# Mutating a nanobody against a ribonuclease P protein

The target was the protein component of *Leptonema illini* ribonuclease P, the enzyme that trims the 5′ leader from precursor tRNA. Its site combined a hydrophobic patch, formed by a helix and neighbouring strands, with basic residues on either side.

Target sequence: MSEYKEHVLTDRREFARLFRTGIRKSTRNVQLIFVPGKPEELRFAVCVSVRFGNSVKRNRLKRIFRAALMPYLLRIQKGWVIAVLPTGKTEGLTSTIVAEQLEDLLRSRGMLGGAHG

Starting nanobody (VHH): QVQLVESGGGPVEAGGSLRLSCAASGRTSDIYAMAWFRQAPGKEREFLSVLKRDASSPSIADSVKGRFTMSRDPAKITVYLQMNGLKPEDTAVYYCAAHRFDTDFDLRYPNYYLDWGQGTQVTVSS

Modelled complex:
Amino acid sequence: MSEYKEHVLTDRREFARLFRTGIRKSTRNVQLIFVPGKPEELRFAVCVSVRFGNSVKRNRLKRIFRAALMPYLLRIQKGWVIAVLPTGKTEGLTSTIVAEQLEDLLRSRGMLGGAHG
Amino acid sequence: QVQLVESGGGPVEAGGSLRLSCAASGRTSDIYAMAWFRQAPGKEREFLSVLKRDASSPSIADSVKGRFTMSRDPAKITVYLQMNGLKPEDTAVYYCAAHRFDTDFDLRYPNYYLDWGQGTQVTVSS
């Protein structure tokens, strides 16, 4: 959790640029939006649309997506600003399912450090 | 894909009141939070109030607490800023803004808002 917080997107200008100009890629349950960032940094945001239900349901999705991101914090190449968003249907969604789809997205864009390139 | 239109600004005497409106249109079902900001000449945009979709009451900036209140009409996705006890220092362009995601960001910062209205001028005379 503390390592996650070190990667949380806090630069407000980067947020606006990410959502206005970022490249968007999706799987069944995961959308990734990304743009180049500072060379030595990796920054993340988890963003949940209101269409996924009430605050209880949205908070559960935030927890699932954060848990899915944790294994990748040291594996994703530096120099990226990334948003990760639930998409599609969320019934039965788990952090394991999200992590598998997230890995596929990251690998397809060459963002995992050399191992899957 | 959200359009915001402010109205209700204008001249007002010190001590007076105004009620600003912001009507949202387009993909309004995507709106998580709506906020009011203002910008006086030569100053940066100042946060006034934000109301999140699931919140029962707004967060209001300390500088206007007790004088300004924010409310909404959920039927039309319209928010209001009731401004009482107006002072010449309240002279500014007042902006409505919308944020589309449930996130942990501090929504008092204007950079987190991608959808903005054109603004409405409030001028408070002494």

The binder's CDR3 covered target Phe15, Phe19, Cys47 and Leu85 and reached target Arg12, Arg58, Lys62 and Arg66, while CDR1 and CDR2 met target Val50. Numbering is sequential along each chain, with no antibody scheme applied. All structures and outcomes were computed, and none was measured.

## Variant 1: p.His99Gly and p.Thr103Asp

When introduced into the starting binder, p.His99Gly and p.Thr103Asp greatly impaired predicted binding. In CDR3, His99 had rested on target Phe15, and Thr103 had grazed target Val46 and Lys62. The variant could not be placed reliably; losing a ring or putting charge near the hydrophobic patch may have contributed.

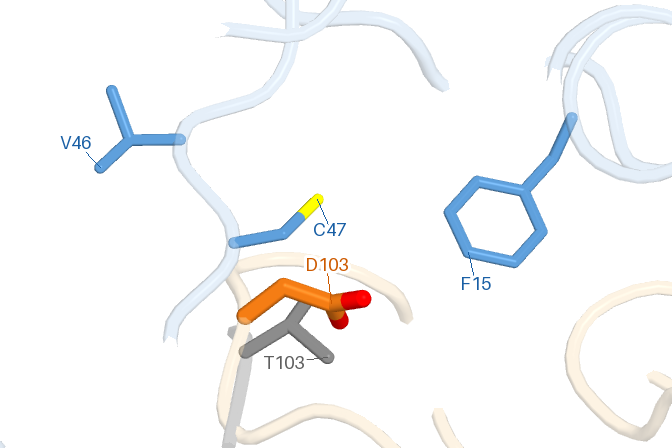
The p.Thr103Asp mutation (old side chain gray, new orange) is shown with target Phe15, Val46 and Cys47 (blue). Dashes in these pictures mark polar contacts in a single prediction; a bond that most other predictions lack is treated as absent in the text.

## Variant 2: p.Tyr32Trp

Following p.Tyr32Trp, predicted binding was sharply reduced. Tyr32 in CDR1 had lain against target Val50. The larger indole may not have fitted, although no dependable complex emerged to show this.

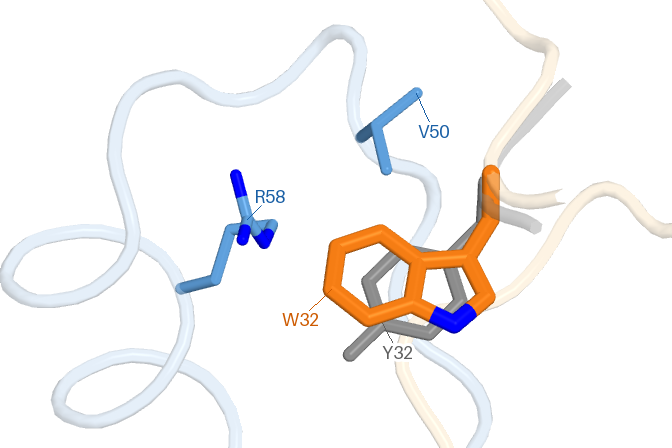
Here p.Tyr32Trp appears with target Val50 and Arg58.

## Variant 3: p.Phe101Tyr and p.Asn111Gly

Next came p.Phe101Tyr and p.Asn111Gly, which helped predicted binding. Tyr101 kept the ring's contacts with target Phe19, Cys47 and Leu85 and added Ser49, a plausible polar neighbour for its hydroxyl. Gly111 gave up asparagine's packing against target Arg12. Either CDR3 mutation could explain the gain, and both were carried forward.

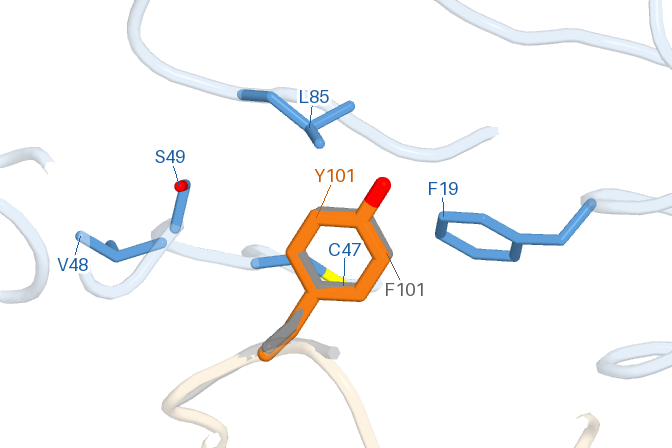
Target Phe19, Cys47, Ser49 and Leu85 are shown with p.Phe101Tyr.

## Variant 4: p.Tyr32His and p.Asp104Glu

Against the best design so far, p.Tyr32His with p.Asp104Glu was predicted to give a much poorer binder. His32 still met target Val50. Asp104 had formed salt bridges with target Lys62 and Arg66; the longer Glu104 kept only the latter, while hydrogen bonding to target Tyr4. The lost bridge or the smaller CDR1 ring may have been responsible.

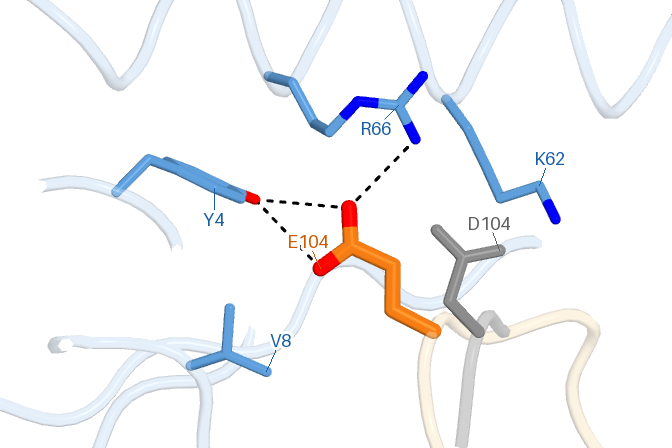
Here p.Asp104Glu appears with target Tyr4, Lys62 and Arg66.

## Variant 5: p.Arg53Trp and p.Leu114Met

When introduced together, p.Arg53Trp and p.Leu114Met severely impaired modelled binding. Arg53 in CDR2 had contacted target Val50, and Leu114 in CDR3 had covered target Phe15 and Ala16. Without a trustworthy structure, the cause remained unclear.

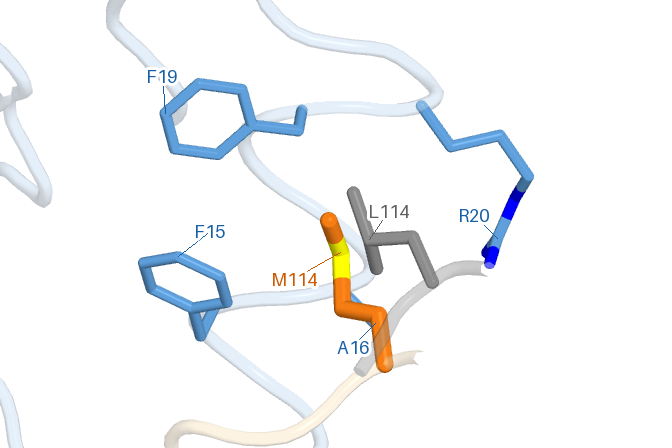
Target Phe15, Ala16 and Phe19 are shown with p.Leu114Met.

## Variant 6: p.Ser29Gly and p.Gly111Gln

Following p.Ser29Gly and p.Gly111Gln, predicted binding was reduced. CDR1 position 29 only brushed target Val50 before and after. Gln111 restored packing against target Arg12, but that either added little or was outweighed by a more flexible CDR1.

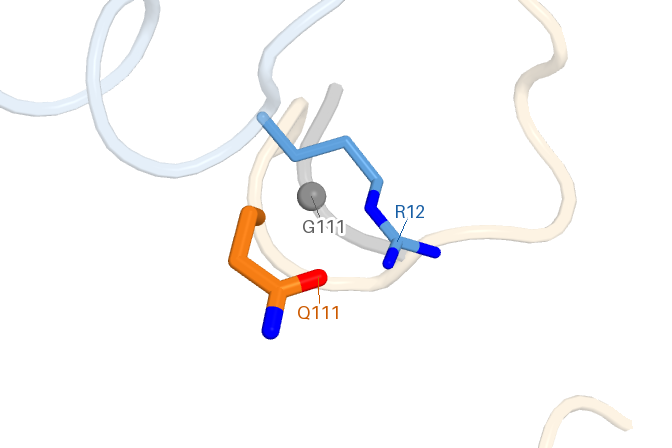
Here p.Gly111Gln appears with target Arg12.

## Variant 7: p.Thr103Tyr and p.Tyr112His

The next pair was p.Thr103Tyr and p.Tyr112His. It hurt predicted binding badly. Tyr103 kept target Cys47 and added Phe15, while His112 kept target Phe15 and added Arg12. Binder Phe105, however, lost target Ala45, suggesting that another ring crowded CDR3.

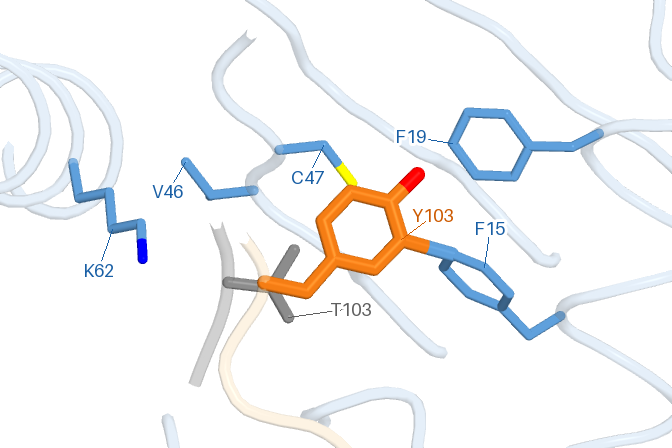
Target Phe15, Val46 and Cys47 are shown with p.Thr103Tyr.

## Variant 8: p.Phe105Val and p.Tyr112Arg

Against the best design so far, p.Phe105Val with p.Tyr112Arg was predicted to give a better binder. Both positions still touched target Phe15, though the smaller Val105 lost target Ala45. Arg112 also hydrogen bonded to the backbone of target Leu9, Thr10 and Asp11, a loop whose carbonyls probably suited its guanidinium group.

Elsewhere, binder Glu44 gained a salt bridge with target Arg12, Thr103 bonded to the backbone of target Val46, and Leu114 left target Phe15. Both mutations were kept.

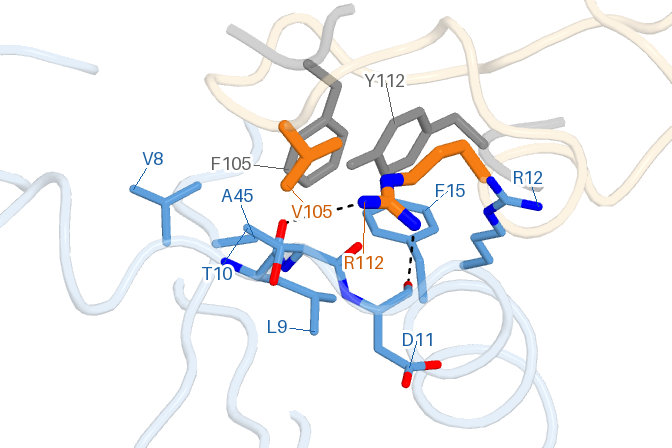
Here p.Tyr112Arg and p.Phe105Val appear with target Leu9, Thr10, Asp11, Phe15 and Ala45.

## Variant 9: p.Tyr101Phe and p.Val105Phe

When introduced into this binder, the reversions p.Tyr101Phe and p.Val105Phe greatly impaired predicted binding. Phe101 lost target Ser49, while Phe105 gained target Val8 and Ala45. Hydrogen bonds from Thr103 to target Val46 and from Arg112 to target Asp11 disappeared, so bulk at 105 may have displaced its neighbours.

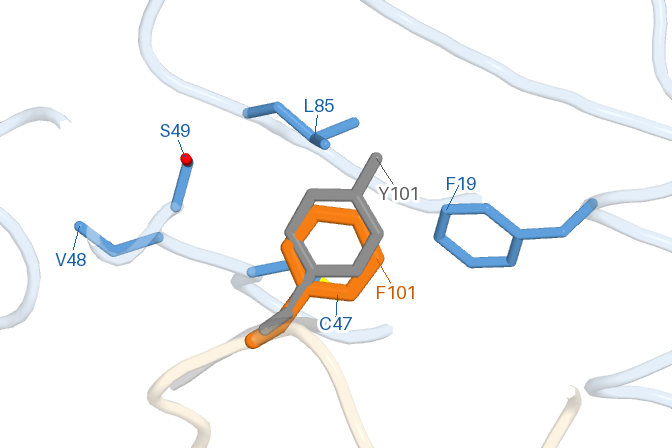
Target Phe19, Cys47 and Ser49 are shown with p.Tyr101Phe.

## Variant 10: p.Asp104Trp

Following p.Asp104Trp, computed binding was reduced. Asp104 had made a hydrogen bond to target Tyr4 and a salt bridge with Arg66. Tryptophan spread across target Tyr4, Lys62, Arg63 and Arg66, but packing apparently could not replace charge pairing on this basic surface.

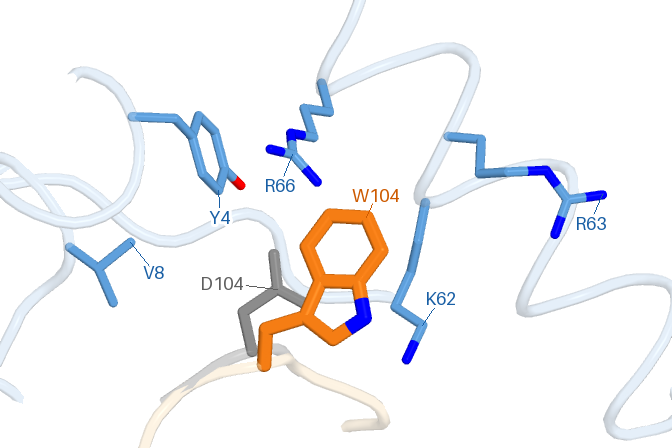
Here p.Asp104Trp appears with target Tyr4, Lys62, Arg63 and Arg66.

## Variant 11: p.Gly111Asp

Then came p.Gly111Asp, which helped predicted binding greatly. Glycine had made only backbone hydrogen bonds, with target Arg12 and Ala16. Asp111 kept the latter, nestled against target Arg12, Arg13, Phe15 and Ala16, and added hydrogen bonds to the backbone of the last two. Its short carboxylate probably capped the start of this helix, where free amide groups favor negative charge. The mutation was carried forward.

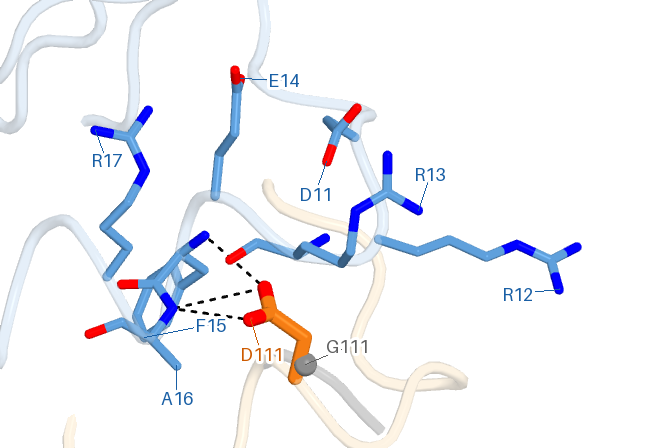
Target Arg12, Arg13, Phe15 and Ala16 are shown with p.Gly111Asp.

## Variant 12: p.Tyr101Trp and p.Tyr109Ser

Against the best design so far, p.Tyr101Trp with p.Tyr109Ser was predicted to leave binding about unchanged. Trp101 traded target Ser49 for Phe15, and Ser109 largely gave up tyrosine's contact with target Arg12. Both positions may have been tolerant, or the effects cancelled. Neither mutation was kept.

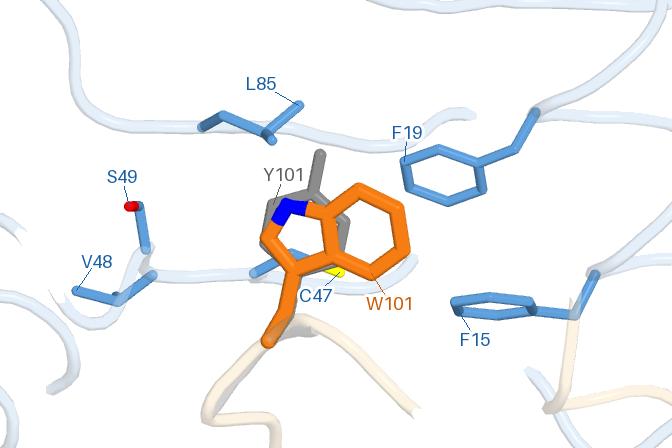
Here p.Tyr101Trp appears with target Phe15, Phe19, Cys47 and Leu85.

## Variant 13: p.Ser29Ala and p.Tyr113His

When introduced together, p.Ser29Ala and p.Tyr113His strongly impaired modelled binding. Position 29 still only skimmed target Val50, and His113 lost tyrosine's faint contact with target Arg20. Binder Asp111 lost its side-chain bonds to target Phe15 and Ala16, suggesting an indirect effect on CDR3 shape.

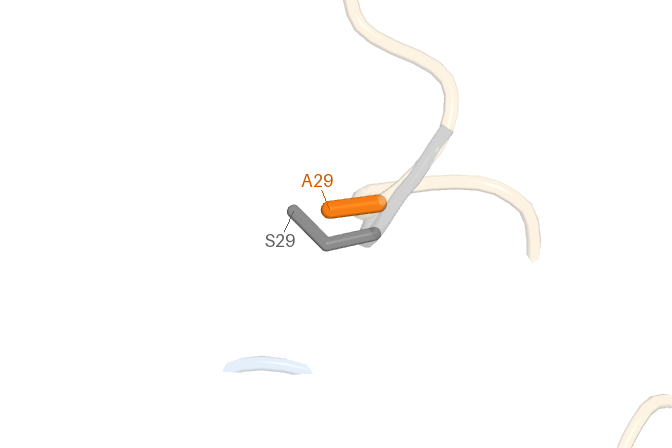
The p.Ser29Ala mutation is shown with no target residue near enough to draw.

## Variant 14: p.Asp54Tyr and p.Asp111Gly

Following p.Asp54Tyr and p.Asp111Gly, predicted binding was greatly reduced. In CDR2, Tyr54 replaced a salt bridge to target Arg58 with a hydrogen bond and packing. Gly111 retained only its backbone bond with target Ala16. Losing either carboxylate could have been costly.

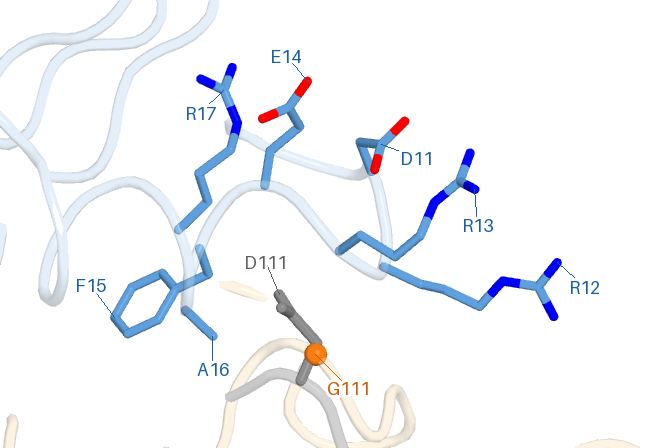
Target Arg12, Phe15 and Ala16 are shown with p.Asp111Gly.

## Variant 15: p.Tyr109Trp

The next mutation was p.Tyr109Trp. It made essentially no difference to predicted binding and was not kept. Either ring lay against target Arg12, so the larger one seemed to offer nothing extra.

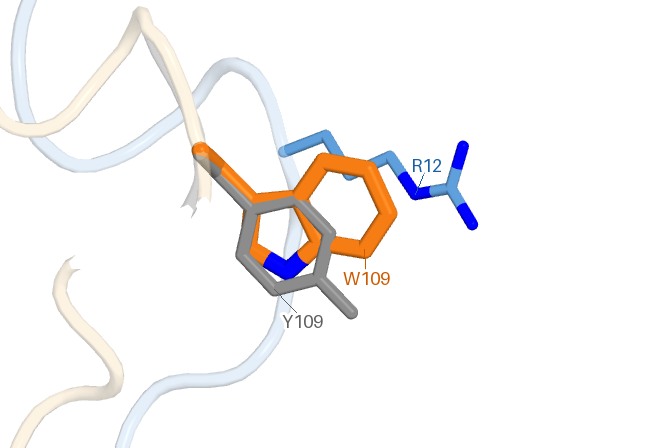
Here p.Tyr109Trp appears with target Arg12.

## Variant 16: p.Tyr101Arg and p.Asp111Glu

Against the best design so far, p.Tyr101Arg with p.Asp111Glu was predicted to give a far poorer binder. Its binding mode was uncertain. Arginine may have been ill suited to target Phe19, Cys47 and Leu85, and glutamate may have been too long to reproduce aspartate's bonds to the helix.

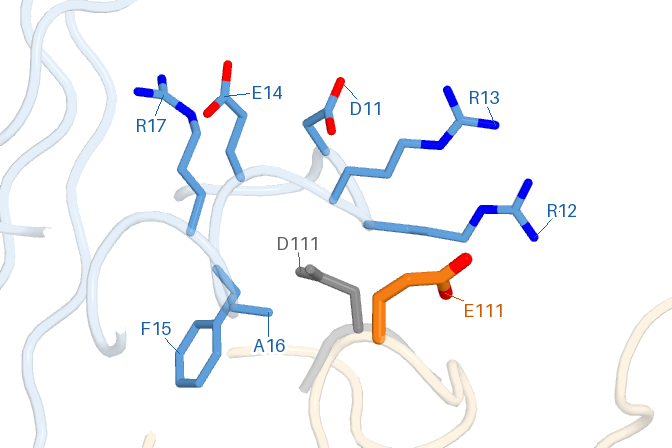
Target Arg12, Phe15 and Ala16 are shown with p.Asp111Glu.

## Variant 17: p.His99Tyr

When introduced into this binder, p.His99Tyr severely impaired predicted binding. Tyr99 still touched target Phe15, but Asp111 lost its packing there and its side-chain bonds to target Phe15 and Ala16. The larger ring probably disturbed the helix cap.

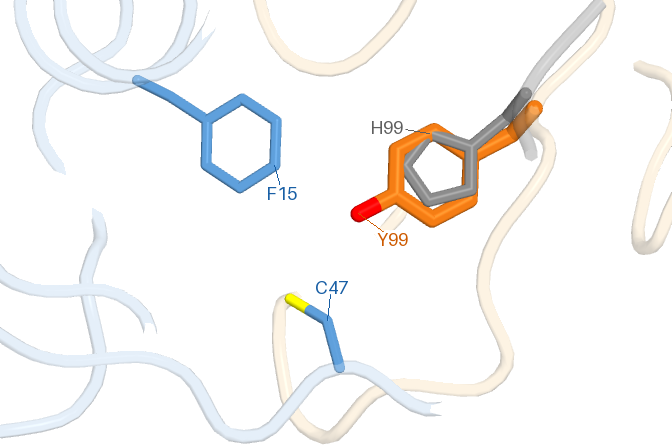
Here p.His99Tyr appears with target Phe15 and Cys47.

## The final design

Variant 11 was best overall, with far better predicted binding than the start and a confidently modelled interface. Its net mutations, all in CDR3, were p.Phe101Tyr, p.Phe105Val, p.Asn111Asp and p.Tyr112Arg.

Final sequence: QVQLVESGGGPVEAGGSLRLSCAASGRTSDIYAMAWFRQAPGKEREFLSVLKRDASSPSIADSVKGRFTMSRDPAKITVYLQMNGLKPEDTAVYYCAAHRYDTDVDLRYPDRYLDWGQGTQVTVSS

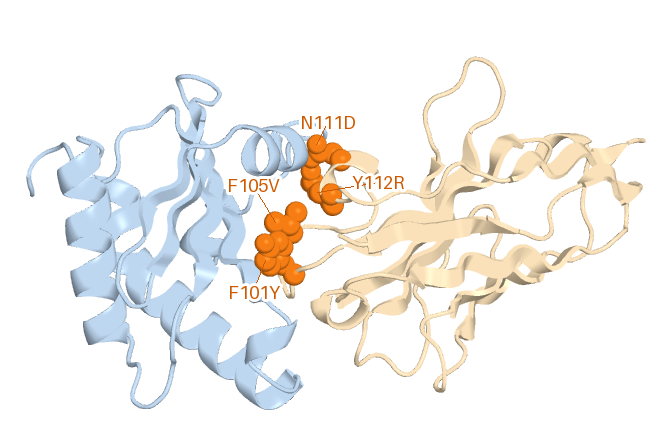
The final complex shows the target in pale blue and the binder in pale orange, with side chains that differ from the start as orange spheres.

## What this target wants from a binder

The predictions favored hydrogen bonds to the target's backbone around a well-covered hydrophobic patch. The clearest preference was for binder Asp111 at the start of the target's Phe15 helix. Arg112 against the preceding loop was favored together with the small Val105. Binder position 101 suited an aromatic ring over target Phe19, Cys47 and Leu85, and position 99 suited histidine against target Phe15.

Short acidic side chains matched the basic flank: binder Asp54, Asp102 and Asp104 formed salt bridges among target Arg58, Lys62 and Arg66, although Asp102 was never varied. Binder position 109 appeared tolerant.

The predictions argued against larger rings at binder positions 32 and 99, and against replacing Asp104's charge with bulk. Less certainly, because the mutations came in pairs, they disfavored rings at 103 and 105, arginine at 101, and longer side chains at 111. Extra packing was generally a poor trade for an existing hydrogen bond or salt bridge.